Designing a minibinder for Schizosaccharomyces pombe Hnt1

The binder covers a surface of the adenosine 5'-monophosphoramidase Hnt1 made up of a short helix near the N terminus, parts of nearby strands and several loops. Isoleucines, valines and phenylalanines mix there with a few charged residues, and the 65-residue minibinder meets them mainly through its third helix. All structures and binding outcomes described here come from computation, and none has been measured.

Target sequence: MSCIFCKIVKGDIPCVKLAETALSLAFLDIAPTSKGHALVIPKEHAAKMHELSDESCADILPLVKKVTKAIGPENYNVLQNNGRIAHQFVDHVHFHIIPKPNEEYGLGVGWPSYPISPEEIKALGEEISSKIK

Starting binder: GWKEILEPYKDLVFKEFFEKVKEEHPEIFSPEDDEADKYEKALEIYSTLVMEGADGLEKVEAAYQ

Each round edits the best design so far and is judged against it.

1. What happens with Glu40Ser/Ser47Arg, both in the binder's third helix? Result: The pair is predicted to bind worse and is dropped. Glu40 packs against target Ile4 and hydrogen bonds to its backbone, whereas serine only grazes it. Arg47 reaches target Ile8, Ile13 and Ile30, putting a charge among nonpolar side chains. That may be costly, but the two edits cannot be separated.

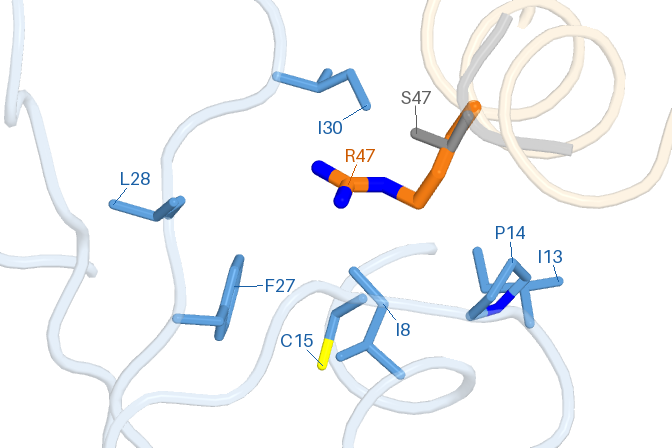
Ser47Arg is shown with the old side chain in gray, the new one in orange and target residues, including Ile8, Ile13 and Ile30, in blue. Here and below, any dashes link polar atoms that lie close in one sampled model; the text follows the consensus of the predictions, so the two can differ.

2. How does Ser47Arg/Glu52Ala, in the same helix, fare? Result: It comes out far behind in the prediction and is discarded. Originally, Ser47 brushes target Ile13, Pro14 and Ile30, and Glu52 rests on target Pro14. The edited binder cannot be placed reliably, so its contacts offer no explanation. Arg47 is shared with round 1, which makes it a suspect, though it is not tested alone.

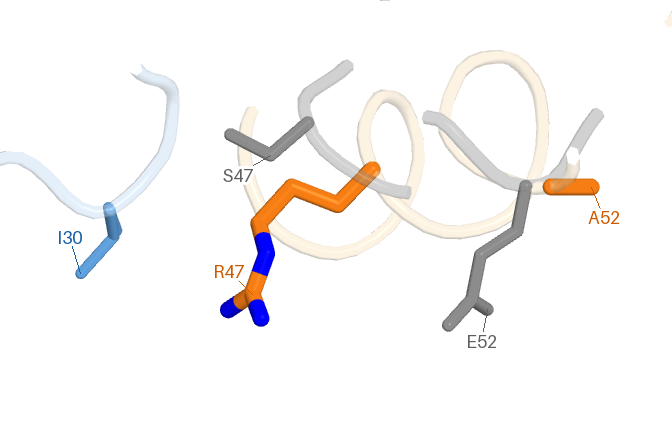
Ser47Arg/Glu52Ala appears near target Ile30, with the old binder laid onto the new pose.

3. What does Phe14Tyr, in the binder's second helix, do? Result: Predicted binding is greatly reduced, so Phe14 stays. The phenylalanine lies against target Ala31, while the tyrosine version has no dependable binding arrangement. Only a hydroxyl is added, which suggests that the site lacks either room or a hydrogen bond partner for it.

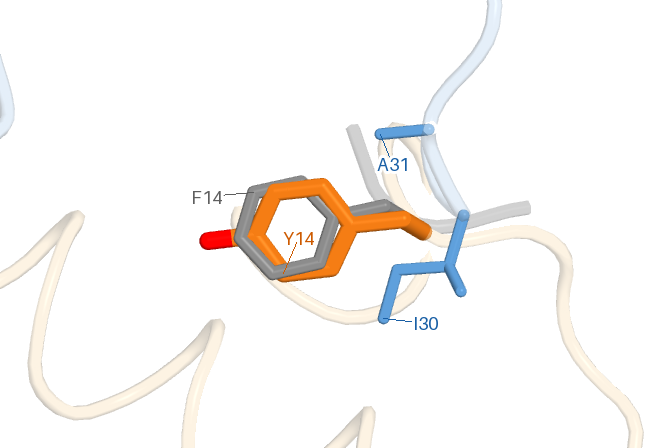
Phe14Tyr is shown beside target Ile30 and Ala31.

4. What comes of Ala36Tyr/Ser47Met, which enlarges two side chains in the third helix? Result: Predicted binding is essentially unchanged, and neither edit is kept. Tyr36 retains alanine's contact with target Arg84 and adds target Phe89. Met47 settles against target Ile8, Ile13 and Ile30, a chemically reasonable match, yet the added contacts bring no net gain.

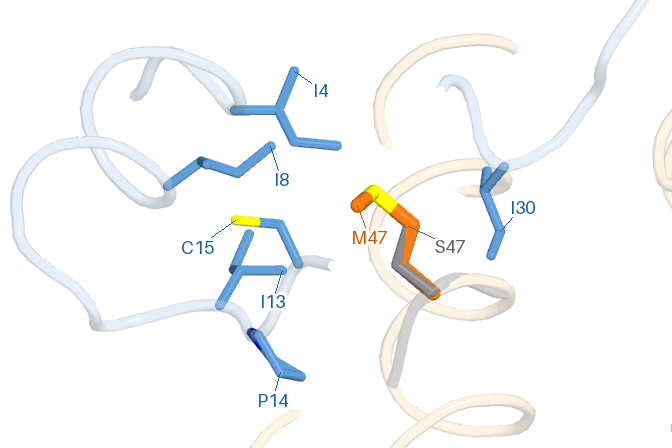
Ser47Met is shown among target residues including Ile8, Ile13 and Ile30.

5. How does the binder respond to Ala36Gln alone? Result: The edit is predicted to be tolerated, without benefit, and Ala36 remains. Glutamine hydrogen bonds to target Arg84, Asp91 and the backbone of Phe89, while binder Glu40 loses its bond to the backbone of target Ile4. The new bonds may merely repay the cost of taking polar groups out of water.

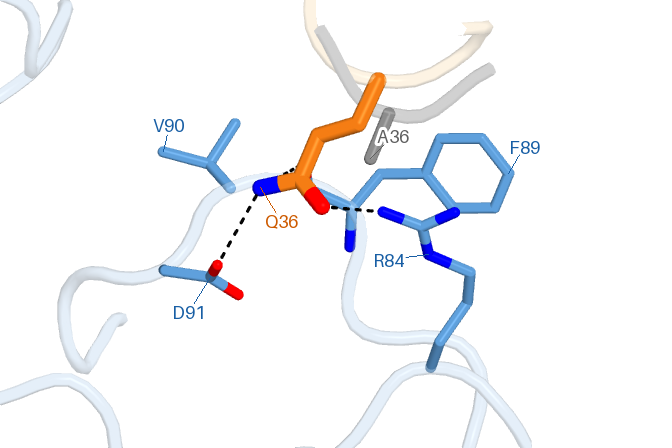
Ala36Gln is drawn with target Arg84, Phe89, Val90 and Asp91.

6. What is the effect of Glu44Val, midway along the third helix? Result: It is predicted to be damaging and is set aside. Glu44 lies along target Ile4, Lys7 and Ile13 and forms a salt bridge with that lysine. With valine, the binder's placement is uncertain. A short, beta-branched side chain may reach this surface poorly, and it also tends to be unfavorable in a helix.

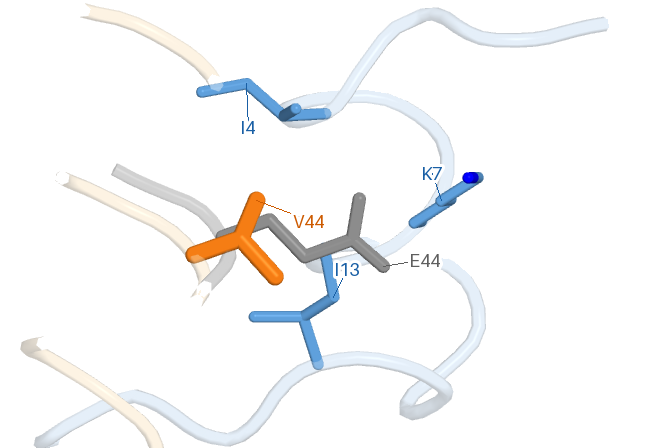
Glu44Val is shown with target Ile4, Lys7 and Ile13.

7. Where does Glu40Trp/Met51Thr, again in the third helix, leave the design? Result: It is predicted to bind far worse, and both edits are dropped. Before the edits, Glu40 engages target Ile4 and Met51 covers target Pro14, Cys15 and Val16. Afterward, no trustworthy complex emerges. Tryptophan may crowd its site, or threonine may be too short and polar to replace methionine, and this round cannot tell which.

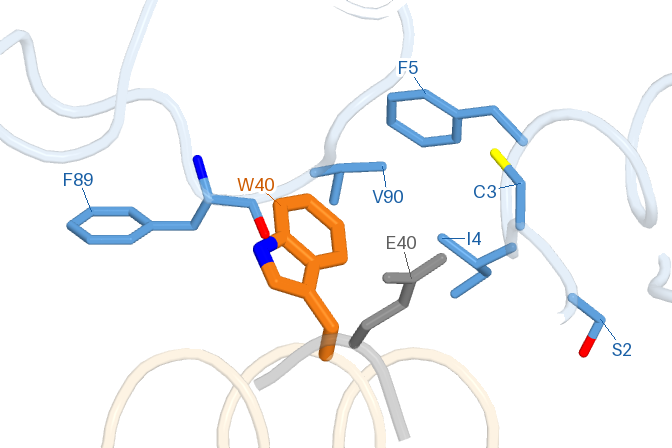
Glu40Trp appears with target residues including Ile4, Phe89 and Val90.

8. What follows from Tyr46Arg in the third helix? Result: Predicted binding falls sharply, so Tyr46 is retained. Its ring rests on target Ile30, and the arginine variant finds no convincing position on the target. A plausible reading is that the isoleucine is better served by an aromatic face than by a flexible, charged side chain.

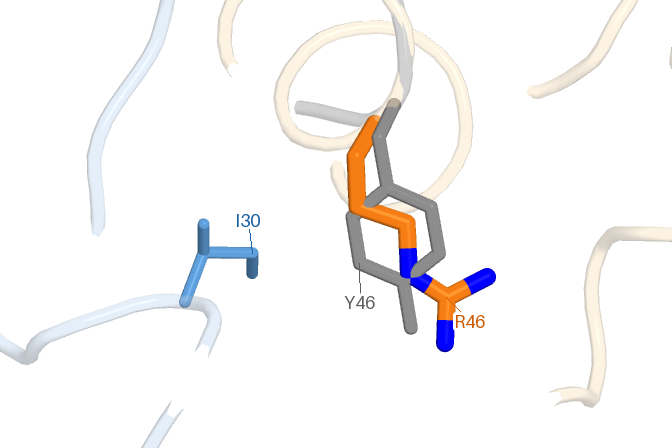
Tyr46Arg is shown next to target Ile30.

9. Does Lys59Arg, in the binder's fourth helix, make a difference? Result: It comes out about level in the prediction and is not adopted. Lysine hardly reaches target Asp12, whereas arginine hydrogen bonds to its backbone. Binder Glu40 and Tyr64 also pick up target Met1, but these additions apparently count for little.

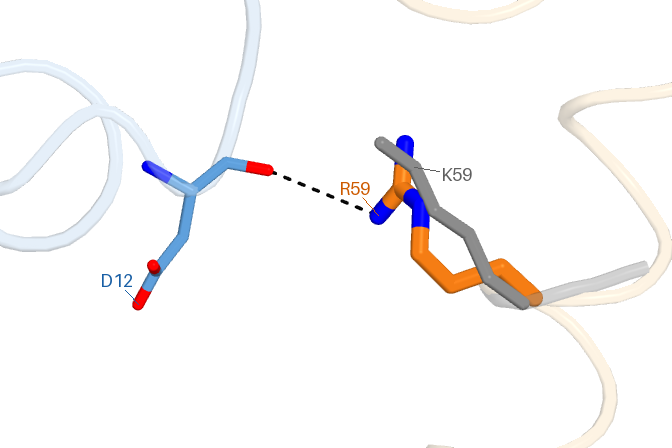
Lys59Arg is drawn with target Asp12.

10. What about Glu52Met/Ala63Ser, in the third and fourth helices? Result: The pair is predicted to bind about as well and is not carried forward. Methionine leans on target Pro14 just as glutamate does, and binder position 63 makes no lasting contact with either side chain. Elsewhere, binder Ala36 gains target Phe89 and binder Val50 gains target Ile30, to no evident effect.

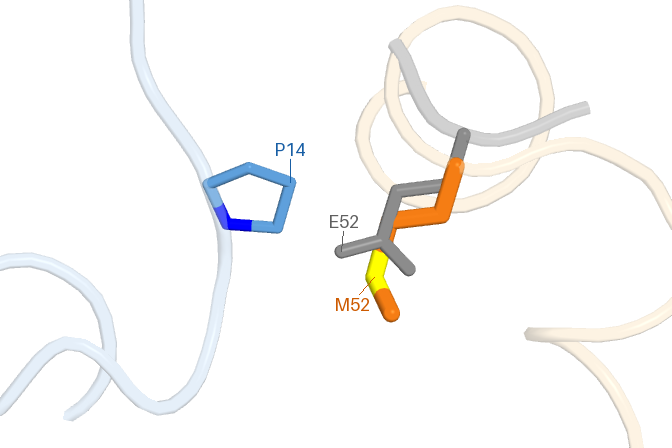
Glu52Met is shown beside target Pro14.

11. How does Lys41Phe/Ser47Trp, in the third helix, fare? Result: It comes out ahead in the prediction and becomes the best design so far. Where serine only skims the surface, Trp47 nestles among target Ile4, Phe5, Ile8, Ile13, Phe27 and Ile30 and hydrogen bonds to the backbone of target Pro14. An indole suits such a pocket, offering a broad nonpolar face and an NH donor. Binder Val50 and Met51 also gain target Ile30, while binder Glu52 leaves target Pro14. Neither residue at position 41 holds a target contact, so tryptophan is the likelier cause, although this round does not isolate it.

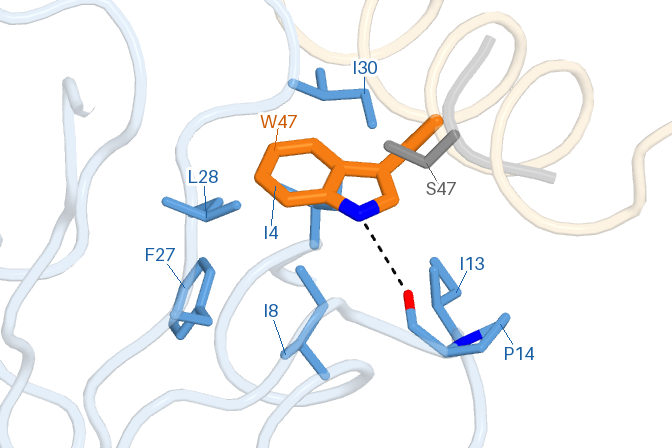
Ser47Trp is shown with target residues including Ile4, Ile8, Ile13, Pro14, Phe27 and Ile30.

12. With Phe41 and Trp47 in the binder, what does Val50Lys do, a turn farther along the helix? Result: Predicted binding is slightly improved, and the edit joins the best design so far. Both valine and lysine lie against target Ile30, so the contacts do not explain the small gain. Lysine may use its hydrocarbon stem for packing while leaving its charge in water.

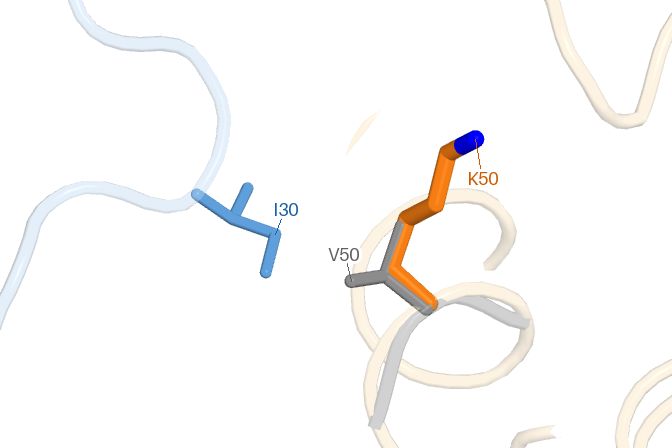
Val50Lys is drawn next to target Ile30.

13. What happens when Trp47Ser restores the binder's original serine? Result: The edit is predicted to be severely damaging, so Trp47 stays. Serine makes only glancing contact with target Ile4, Ile13, Pro14 and Ile30, and the backbone hydrogen bond disappears. New contacts from binder Tyr39 to target Val90 and from binder Phe41 to target Met1 do not compensate. Because the binder still carries Phe41 and Lys50, this comparison isolates the tryptophan as a major contributor.

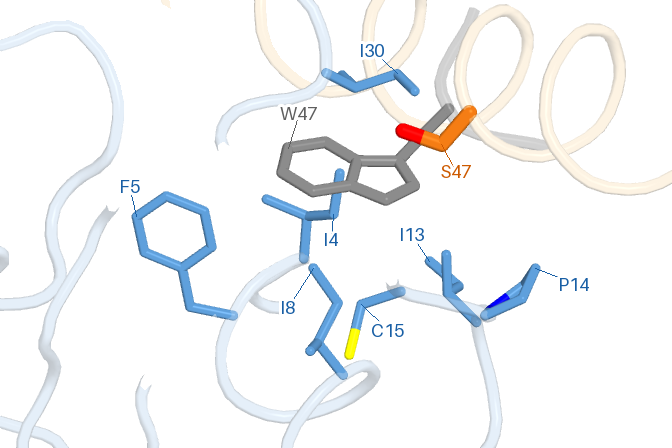
Trp47Ser appears among target residues including Ile4, Ile13, Pro14 and Ile30.

14. What is the effect of changing third-helix charges with Ala36Asp/Glu40Arg? Result: Predicted binding stays about the same, and the pair is left out. Asp36 forms a salt bridge with target Arg84. Arg40 gives up glutamate's hold on target Ile4 for a salt bridge with target Asp91 and a hydrogen bond to the backbone of target Phe89. Binder Leu43 and Glu44 also lose target Ile4, so gains and losses may cancel.

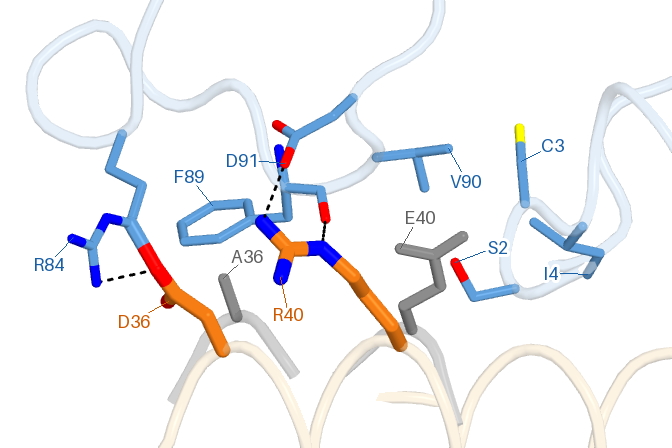
Ala36Asp/Glu40Arg is shown with target residues including Ile4, Arg84, Phe89 and Asp91.

15. Does Tyr39Trp, in the third helix, change the outcome? Result: It is predicted to be tolerated but no better, and Tyr39 remains. Either ring sits against target Phe89. The larger one finds no additional partner, which may be why its extra surface earns nothing.

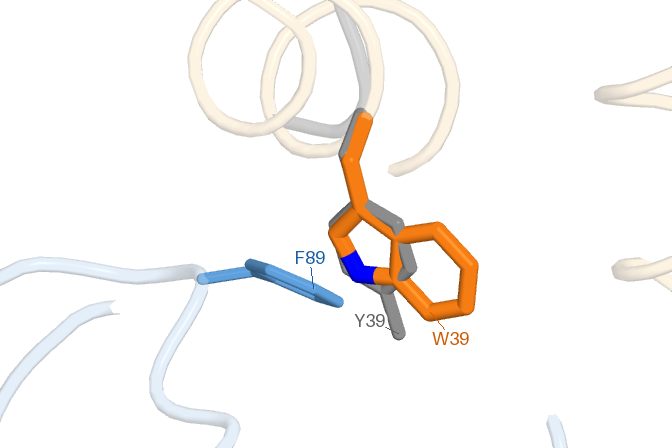
Tyr39Trp is drawn beside target Phe89.

16. How does the binder respond to Glu44Leu? Result: The two designs come out roughly even in the prediction, so Glu44 is kept. Leucine maintains packing with target Ile4 and Ile13 but loses the salt bridge to target Lys7, and binder Glu52 regains target Pro14. The salt bridge therefore looks dispensable. Leucine is longer and more at home in a helix than the valine of round 6, though that edit was made on an earlier design.

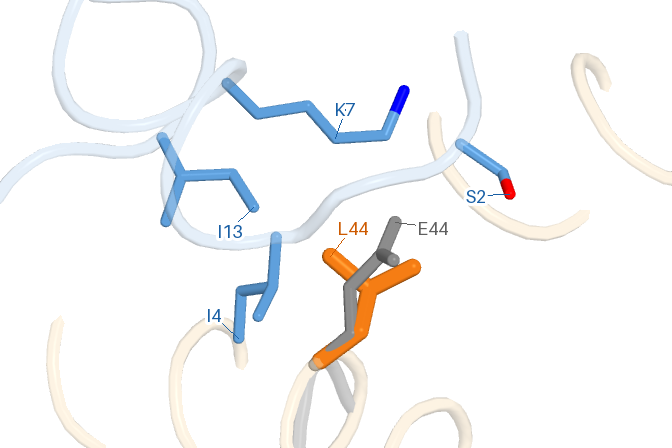
Glu44Leu is shown with target Ser2, Ile4, Lys7 and Ile13.

17. What comes of Asp33Tyr, in the binder loop before the third helix? Result: The edit is predicted to be advantageous and is carried forward. Aspartate has no persistent contact with the target, whereas tyrosine lies against target Met1. Binder Asp37, Glu40 and Phe41 gain contact with that methionine too. The ring may complete a small cradle for the target's N terminus, extending the interface.

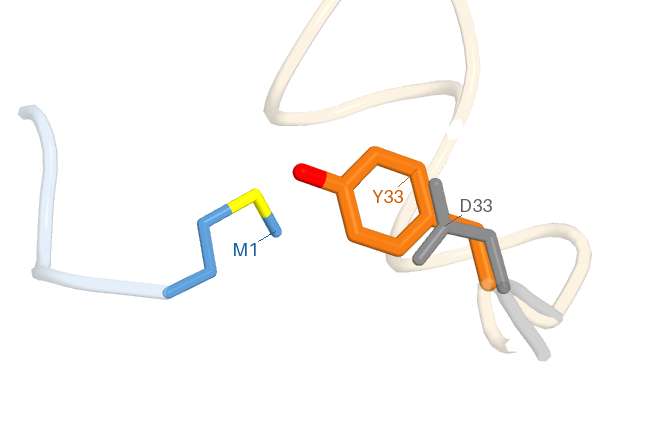
Asp33Tyr is shown next to target Met1.

The best design overall is that of round 17, carrying Asp33Tyr/Lys41Phe/Ser47Trp/Val50Lys. It is predicted to bind far better than the starting design, and its interface is modelled with confidence.

Final binder: GWKEILEPYKDLVFKEFFEKVKEEHPEIFSPEYDEADKYEFALEIYWTLKMEGADGLEKVEAAYQ

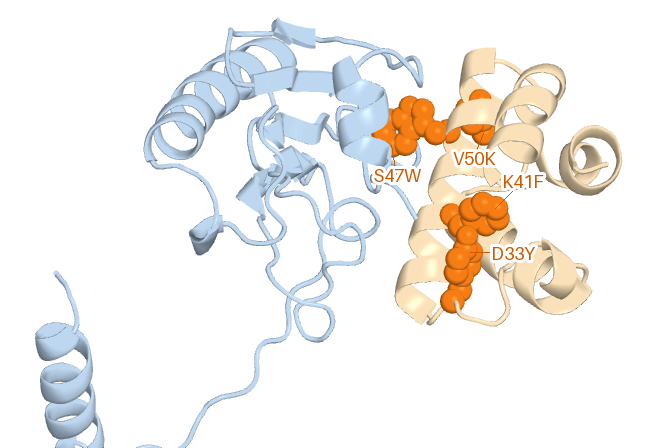
The whole final complex is shown with the target in pale blue, the binder in pale orange and the side chains that differ from the start as orange spheres.

For this target, the predictions favor a helix that places tryptophan at binder position 47, where it can fill the pocket lined by target Ile4, Phe5, Ile8, Ile13, Phe27 and Ile30 and bond to the backbone of target Pro14. They also favor tyrosine at binder position 33 against target Met1 and, slightly, lysine over valine at position 50. Supporting contacts come from binder Phe14 on target Ala31, binder Tyr46 on target Ile30, and binder Met51 across target Pro14, Cys15 and Val16, although Met51 is never edited alone.

Other binder positions are more permissive. Position 44 accepts glutamate or leucine against target Ile4 and Ile13, and position 39 accepts tyrosine or tryptophan against target Phe89. Extra hydrogen bonds and salt bridges to target Arg84 and Asp91 bring no predicted net gain.

The predictions argue against serine at binder position 47, tyrosine at 14, arginine at 46 and valine at 44. They also disfavor Glu40Trp/Met51Thr and both pairs containing Ser47Arg, though the blame within each pair is unresolved. Overall, they favor aromatic side chains fitted to particular nonpolar sites on the target over simply adding contacts.